Scientist: The target is a putative quinol monooxygenase from Plasticicumulans sp., possibly a single domain of it: MLTVIARIEARPEFAACLKQAMLALLAPTRAEPGCLAYELLESSDDPALIFFHERWADRDALEAHWQSAHLLAYRDATKGWIDRRELTVLRPVEP

The starting binder is a nanobody: QVQLVESGGGSVQAGGSLRLSCVASGDTLSGYIMGWFRQAPGKEREGVAALDVSEGKTYYADSVKGRFTVSLDNAKNTVYLQMNSLKPEDTALYYCAAFRFIITDGDYILTGNYWGQGTQVTVSA

The predicted pose of the binder on its target:
């Protein structure tokens, strides 16, 4: 099981457009095989600081997500509205 | 399938004006967010202006606010970018883009993502 935290710094003047496109990503992603959770979150203090908090069954599911038509279309549509994106892939610490 | 064709680019001296056009074919623009983007040499592509056609809302990069205006002519299926008080830093390849959204069972879905080929704008000092 993998946790993914995607931190997105929107260009503030386009944050509303960006979030509309981000909302459109939720339903198709949640329907993917191996998607256990997919959440869109914003900072309570900065509406231009936005996060995806994700859980995936395994690496194969996550890599399939990265090649999905809906994610690729989303990234292409929104690149010009984002200042910075940072992705962290995490796994549980095993005993 | 939507095709977008930009026109109206060219060379102009600082302080001048240009109007870019983006003619859409293959669908009406209801349900679209229309965007203007630009890419200067050595820089990343950036958003310039956007129009949410359904709500009539417009968005502008801070660097162009008050100088650029996005508008729509529904009869011609054409989006315009009026660029006034042009500066050398506005020199870039300008792209028109169209993003189609629908709502089904309460979910937003992006169903279309279309880009033009770009039109060059050059502003000399």
């Amino acid at each position: 099981m993998l946790t993914v935290i995607a931190r997105i710094e929107a260009r503030p003047e386009f944050a509303a457009c960006l979030k509309q496109a981000m909302l459109a990503l939720l339903a198709p992603t949640r329907a993917e095989p191996g998607c256990l959770a997919y959440e869109l979150l914003e900072s309570s203090d900065d509406p231009a600081l936005i996060f995806f908090h994700e859980r995936w069954a395994d690496r194969d599911a996550l890599e399939a997500h990265w090649q999905s038509a809906h994610l690729l279309a989303y990234r292409d549509a929104t690149k010009g509205w984002i200042d910075r994106r940072e992705l962290t892939v995490l796994r549980p610490v095993e005993p | 399938q939507v095709q977008l064709v930009e026109s109206g680019g060219g060379s102009v001296q600082a302080g001048g004006s240009l109007r870019l056009s983006c003619v859409a074919s293959g669908d009406t623009l209801s349900g679209y967010i229309m965007g203007w983007f630009r890419q200067a040499p050595g820089k990343e592509r950036e958003g310039v202006a956007a129009l949410d056609v359904s709500e009539g809302k417009t968005y502008y990069a801070d660097s162009v606010k008050g100088r650029f205006t996005v508008s729509l002519d529904n009869a011609k299926n054409t989006v315009y970018l009026q660029m006034n008080s042009l500066k050398p830093e506005d020199t870039a390849l300008y792209y028109c883009a169209a993003f189609r959204f629908i709502i089904t069972d309460g979910d937003y879905i992006l169903t279309g993502n279309y880009w033009g080929q770009g039109t060059q704008v050059t502003v000399s000092a």

Where do they meet?

Colleague: The structures are modeled, so every binding effect here is a prediction rather than a measurement. Numbering runs sequentially along each chain, not by an antibody scheme.

The target offers a loop carrying Arg11, Glu13 and Phe14, and helical stretches spanning Ala16 to Pro28 and Ala73 to Trp81. The binder's CDR3 covers both alanine-rich stretches, while CDR2 lies against target Phe14 and Cys17. The framework contributes too: binder Phe37 rests on target Gly80 and Trp81, and binder Arg45 and Glu46 form salt bridges with target Asp76 and Arg11, respectively.

Scientist: In the binder's CDR3, Tyr108 touches target Gln20, Leu23 and Ala24. Does p.Tyr108Val improve binding, or is it a liability?

Colleague: It improves predicted binding and becomes the running best. Valine keeps Leu23 and Ala24 but lets go of Gln20. Elsewhere, binder Arg45 gains a hydrogen bond to the backbone of target Asp76, while binder Glu46 loses its salt bridge and binder Leu110 leaves target Ala73. A compact hydrophobic side chain may fit this helix surface more easily than a large ring.

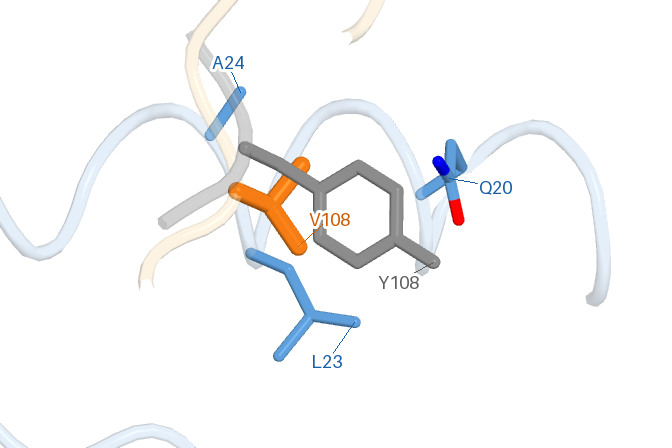
The p.Tyr108Val change, with the old side chain in gray, the new one in orange, and target Gln20, Leu23 and Ala24 in blue. These views use one predicted model apiece and draw its polar contacts as dashes; only those that persist from model to model count as bonds in the text.

Scientist: Binder Phe99, also in CDR3, sits against target Ala77 and Trp81. Is p.Phe99Leu likely to be harmful to binding?

Colleague: No, it is predicted to be beneficial, and it joins the running best. Leucine keeps both partners, the binder's Glu46 salt bridge returns, and binder Trp115 reaches target Ala77. Leucine probably fills the same nonpolar space with less crowding.

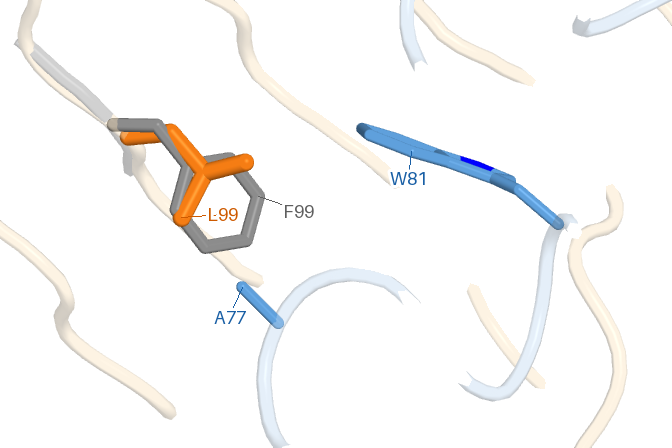
The p.Phe99Leu change beside target Ala77 and Trp81.

Scientist: Thr104 in CDR3 has no lasting contact with the target. Does p.Thr104Val make this binder stickier?

Colleague: No, about equally sticky in the model, so threonine stays. Valine finds no steady partner either, which likely explains why losing the hydroxyl matters so little.

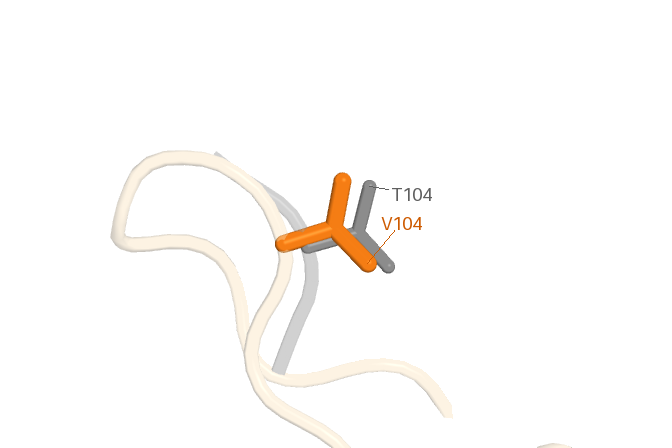
The p.Thr104Val change, with no target residue near enough to draw.

Scientist: Asp52 in CDR2 also lacks a steady contact. Does p.Asp52Phe improve binding, or is it a liability?

Colleague: Neither; it is predicted to be neutral and is not kept. The ring does reach target Cys17, so an added contact need not bring an advantage.

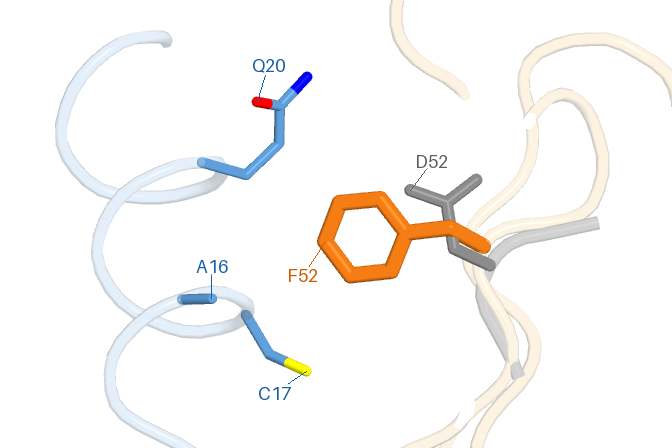
The p.Asp52Phe change near target Ala16, Cys17 and Gln20.

Scientist: In the running best, CDR1's Ile33 touches target Gln20, and binder Leu99 meets target Ala77 and Trp81. Is p.Ile33Trp + p.Leu99Met likely to be harmful?

Colleague: Yes, it is predicted to be very harmful, and both changes are dropped. The binder cannot be placed reliably, so there are no new contacts to read. Tryptophan may be too bulky here, but its effect cannot be separated from methionine's.

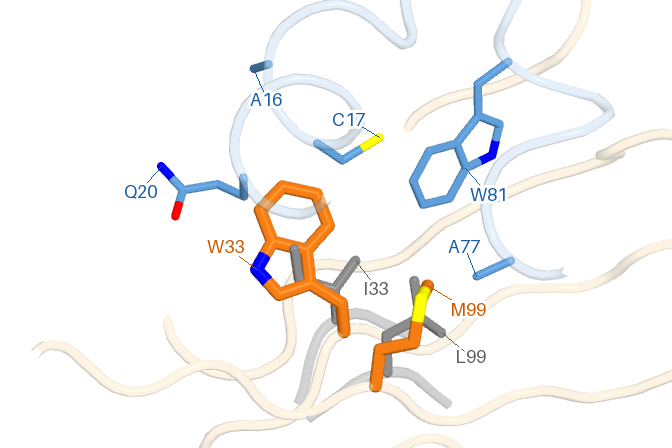
The p.Ile33Trp + p.Leu99Met changes with target Ala16, Cys17, Gln20, Ala77 and Trp81.

Scientist: Ala50 in CDR2 lies against target Phe14. Does p.Ala50Ser make the binder stickier?

Colleague: No, far less sticky by prediction, so alanine stays. No dependable arrangement of the complex emerges. Perhaps the added hydroxyl must shed water beside the phenyl ring without finding a hydrogen-bond partner.

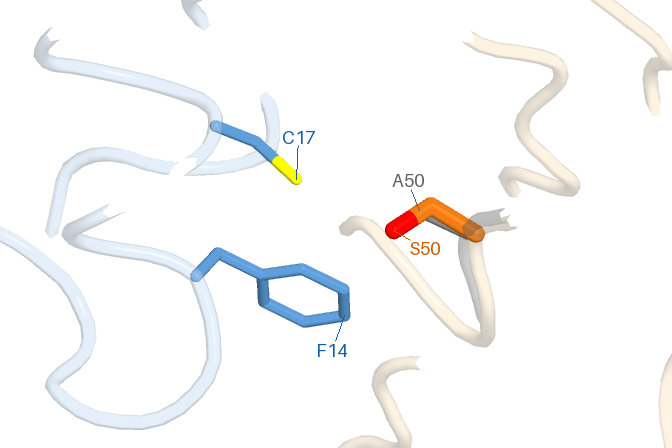
The p.Ala50Ser variant overlaid on the earlier design's pose, with target Phe14 and Cys17.

Scientist: In CDR3, Ile109 grazes target Ala24 and Ala27, and binder Asn113 hydrogen-bonds to the backbone of target Ala73. Does p.Ile109Leu + p.Asn113Val improve binding, or is it a liability?

Colleague: It improves predicted binding greatly, and both changes enter the running best. Leu109 only brushes target Ala24, Ala27 and Pro28, while Val113 trades the hydrogen bond for packing against target Ala73 and Ala77. Binder Trp115 shifts from target Ala77 to Asp76, and the binder's Glu46 salt bridge disappears again. Valine against two alanine methyl groups is a plausible source of the gain, but neither change appears alone, so the credit belongs to the pair.

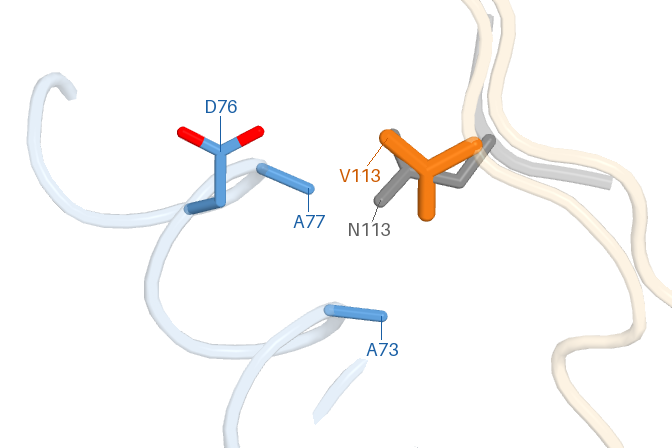
The p.Asn113Val change beside target Ala73, Asp76 and Ala77.

Scientist: Phe101 in CDR3 covers target Gln20, Ala21 and Ala24. Is p.Phe101Ala likely to be harmful?

Colleague: Yes, severely so in the prediction, which gives no trustworthy binding position. Phenylalanine stays. The target's small alanines probably leave room that a broad ring fills and a methyl group cannot.

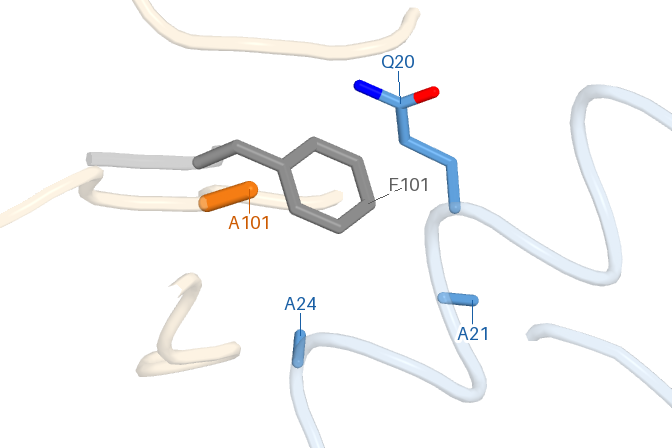
The p.Phe101Ala change with target Gln20, Ala21 and Ala24.

Scientist: Binder Leu99 rests on target Ala77 and Trp81, while binder Leu109 skims target Ala24, Ala27 and Pro28. Does p.Leu99Asp + p.Leu109Arg make the binder stickier?

Colleague: No, it is expected to be much less sticky, and its placement is uncertain. Both leucines remain. Burying a carboxylate beside target Trp81 could be costly, though the arginine may also contribute.

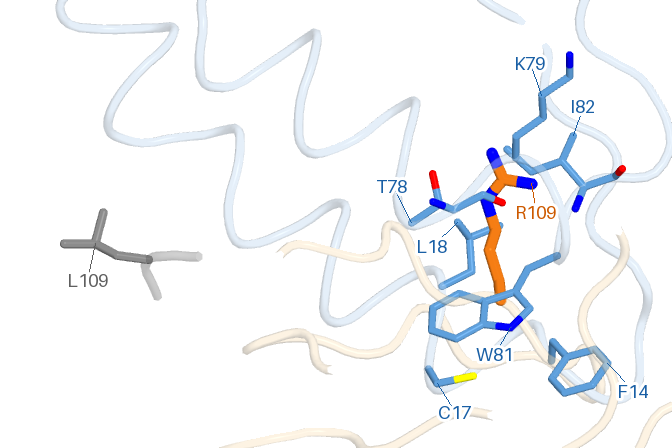
The p.Leu109Arg change, with the variant overlaid on the earlier design's pose and target residues including Phe14, Cys17 and Trp81.

Scientist: Asp107 in CDR3 touches target Ala27. Does p.Asp107Asn improve binding, or is it a liability?

Colleague: Neither; the computed effect is neutral, and the running best stands. Asparagine keeps the same contact, suggesting that the charge matters little here.

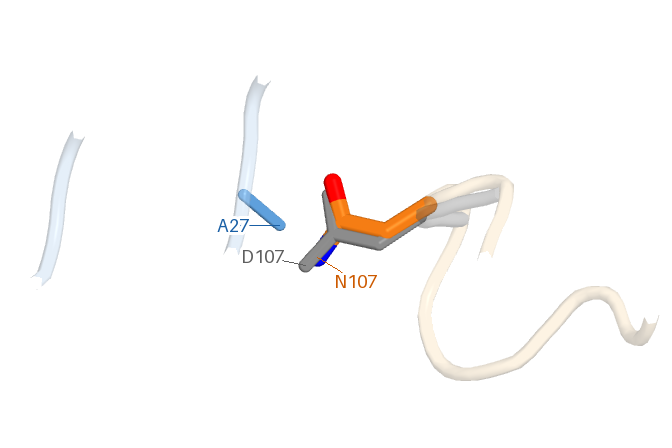
The p.Asp107Asn change next to target Ala27.

Scientist: Tyr59 in CDR2 now spans target Phe14, Ala16 and Cys17. Is p.Tyr59Asp likely to be harmful?

Colleague: Yes, the predicted harm is large, so it is not kept. Aspartate retains only Phe14, and binder Val113 loses target Ala73, although the binder's Glu46 salt bridge returns. The cause could be the lost packing, or a negative charge placed against a nonpolar ring and near target Glu13.

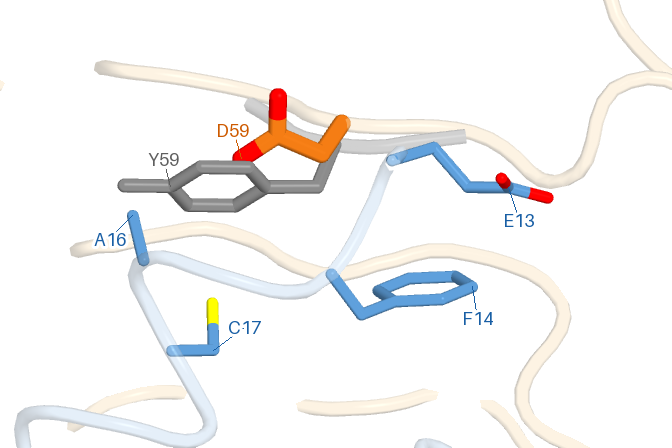
The p.Tyr59Asp change with target Glu13, Phe14, Ala16 and Cys17.

Scientist: What about binder Leu99 alone, against target Ala77 and Trp81? Does p.Leu99Ala make the binder stickier?

Colleague: No, far less sticky in the model, so leucine stays. Alanine scarcely reaches Ala77 and misses Trp81, and binder Arg45 loses its hydrogen bond to the backbone of target Asp76. The short side chain probably leaves a hole.

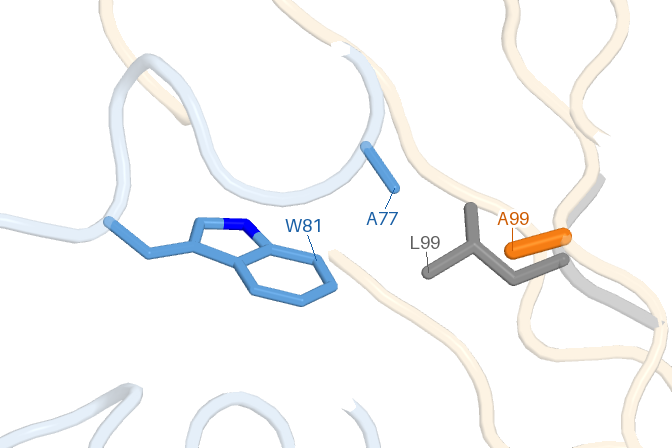
The p.Leu99Ala change beside target Ala77 and Trp81.

Scientist: At that same leucine, with the same two partners, does p.Leu99Val improve binding, or is it a liability?

Colleague: It's a predicted liability, though a smaller one than alanine, and is set aside. Valine holds target Ala77 but not Trp81, and binder Ile33 loses target Gln20. Being hydrophobic seems insufficient: leucine apparently has the reach that valine lacks, without phenylalanine's bulk.

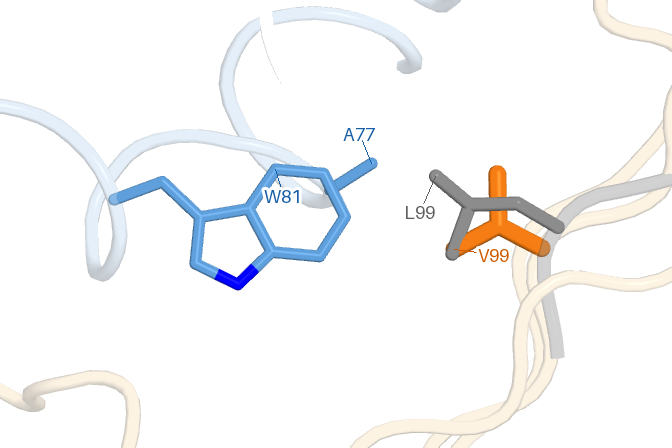
The p.Leu99Val change beside target Ala77 and Trp81.

Scientist: Binder Phe101 still lies across target Gln20, Ala21 and Ala24. Is p.Phe101Gln likely to be harmful?

Colleague: Yes, it is predicted to be very harmful, with no reliable docking, and is not carried forward. Since the longer, polar glutamine fares badly as alanine does, this patch probably wants a large nonpolar surface.

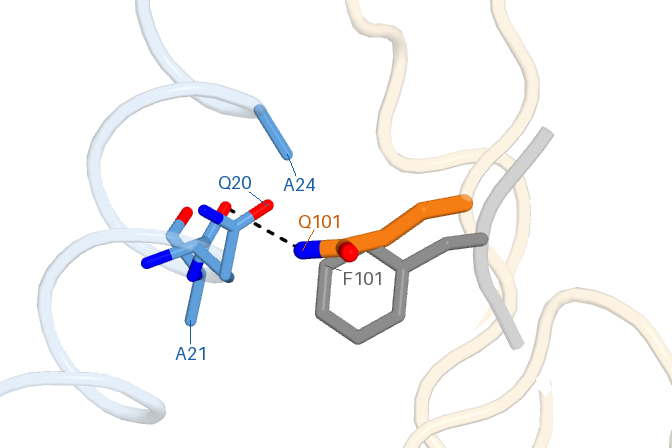
The p.Phe101Gln change with target Gln20, Ala21 and Ala24.

Scientist: Back at binder Tyr59, over target Phe14, Ala16 and Cys17, does p.Tyr59Val make the binder stickier?

Colleague: No, about equally sticky by prediction, so tyrosine stays. Valine keeps only Phe14, just as aspartate does, yet escapes the penalty. That points to aspartate's charge or polarity, more than the lost contacts, as its likely problem.

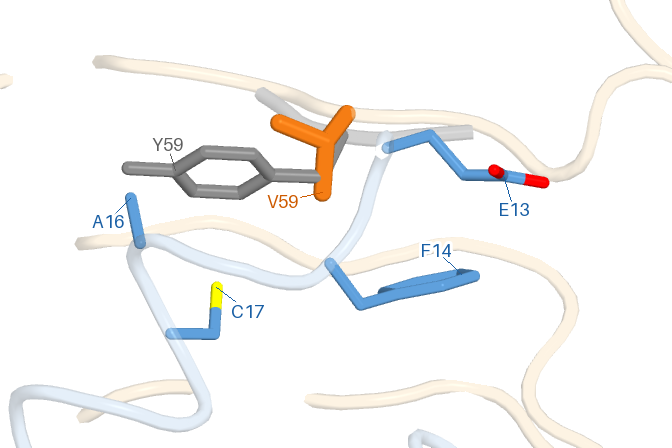
The p.Tyr59Val change with target Glu13, Phe14, Ala16 and Cys17.

Scientist: Binder Leu99 contacts target Ala77 and Trp81, and binder Val108 contacts target Leu23 and Ala24. Does p.Leu99Ser + p.Val108Leu improve binding, or is it a liability?

Colleague: It's a major predicted liability, with no credible bound arrangement, and neither change is kept. A small, polar serine would fit the trend of shorter residues faring poorly at 99, but the effect of leucine at 108 remains unknown.

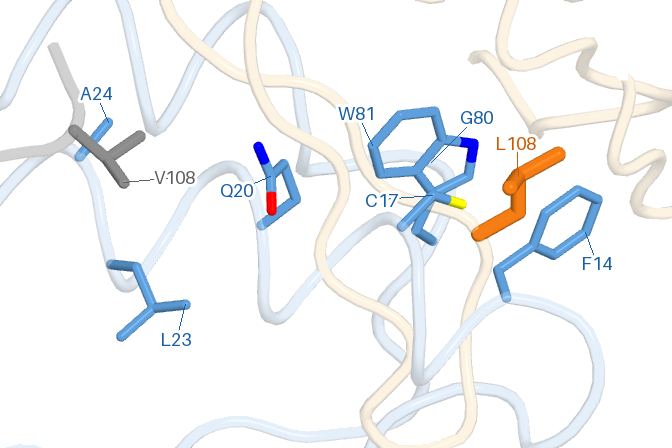
The p.Val108Leu change, with the variant overlaid on the earlier design's pose and target residues including Gln20, Leu23 and Ala24.

Scientist: Which design comes out best overall?

Colleague: The one carrying p.Phe99Leu + p.Tyr108Val + p.Ile109Leu + p.Asn113Val. It is predicted to bind far better than the start, with a confidently modeled interface. Its sequence is: QVQLVESGGGSVQAGGSLRLSCVASGDTLSGYIMGWFRQAPGKEREGVAALDVSEGKTYYADSVKGRFTVSLDNAKNTVYLQMNSLKPEDTALYYCAALRFIITDGDVLLTGVYWGQGTQVTVSA

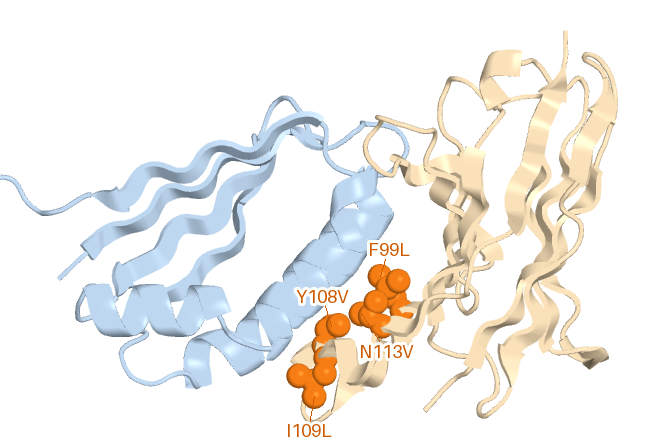
The whole final complex, with the target in pale blue, the binder in pale orange, and side chains that differ from the start as orange spheres.

Scientist: So what does this target want from a binder?

Colleague: The predictions favor nonpolar CDR3 side chains sized to the target's helices. That means leucine at 99 to reach target Ala77 and Trp81, phenylalanine at 101 over target Gln20, Ala21 and Ala24, and a compact valine at 108 against target Leu23 and Ala24. They also favor valine at 113, on target Ala73 and Ala77, together with leucine at 109.

Beside target Phe14, they favor alanine at binder position 50 and either tyrosine or valine at 59. The best design also keeps framework contacts that no variant changes directly: Phe37 on target Gly80 and Trp81, Gly47 hydrogen-bonded to target Arg11 and Gly80, and Arg45 and Trp115 on target Asp76. The binder's Glu46 salt bridge comes and goes without tracking the outcome, and the changes at 52, 104 and 107 make little difference.

The predictions argue against shortening position 99, replacing the ring at 101 with something small or polar, and putting serine at 50 or aspartate at 59.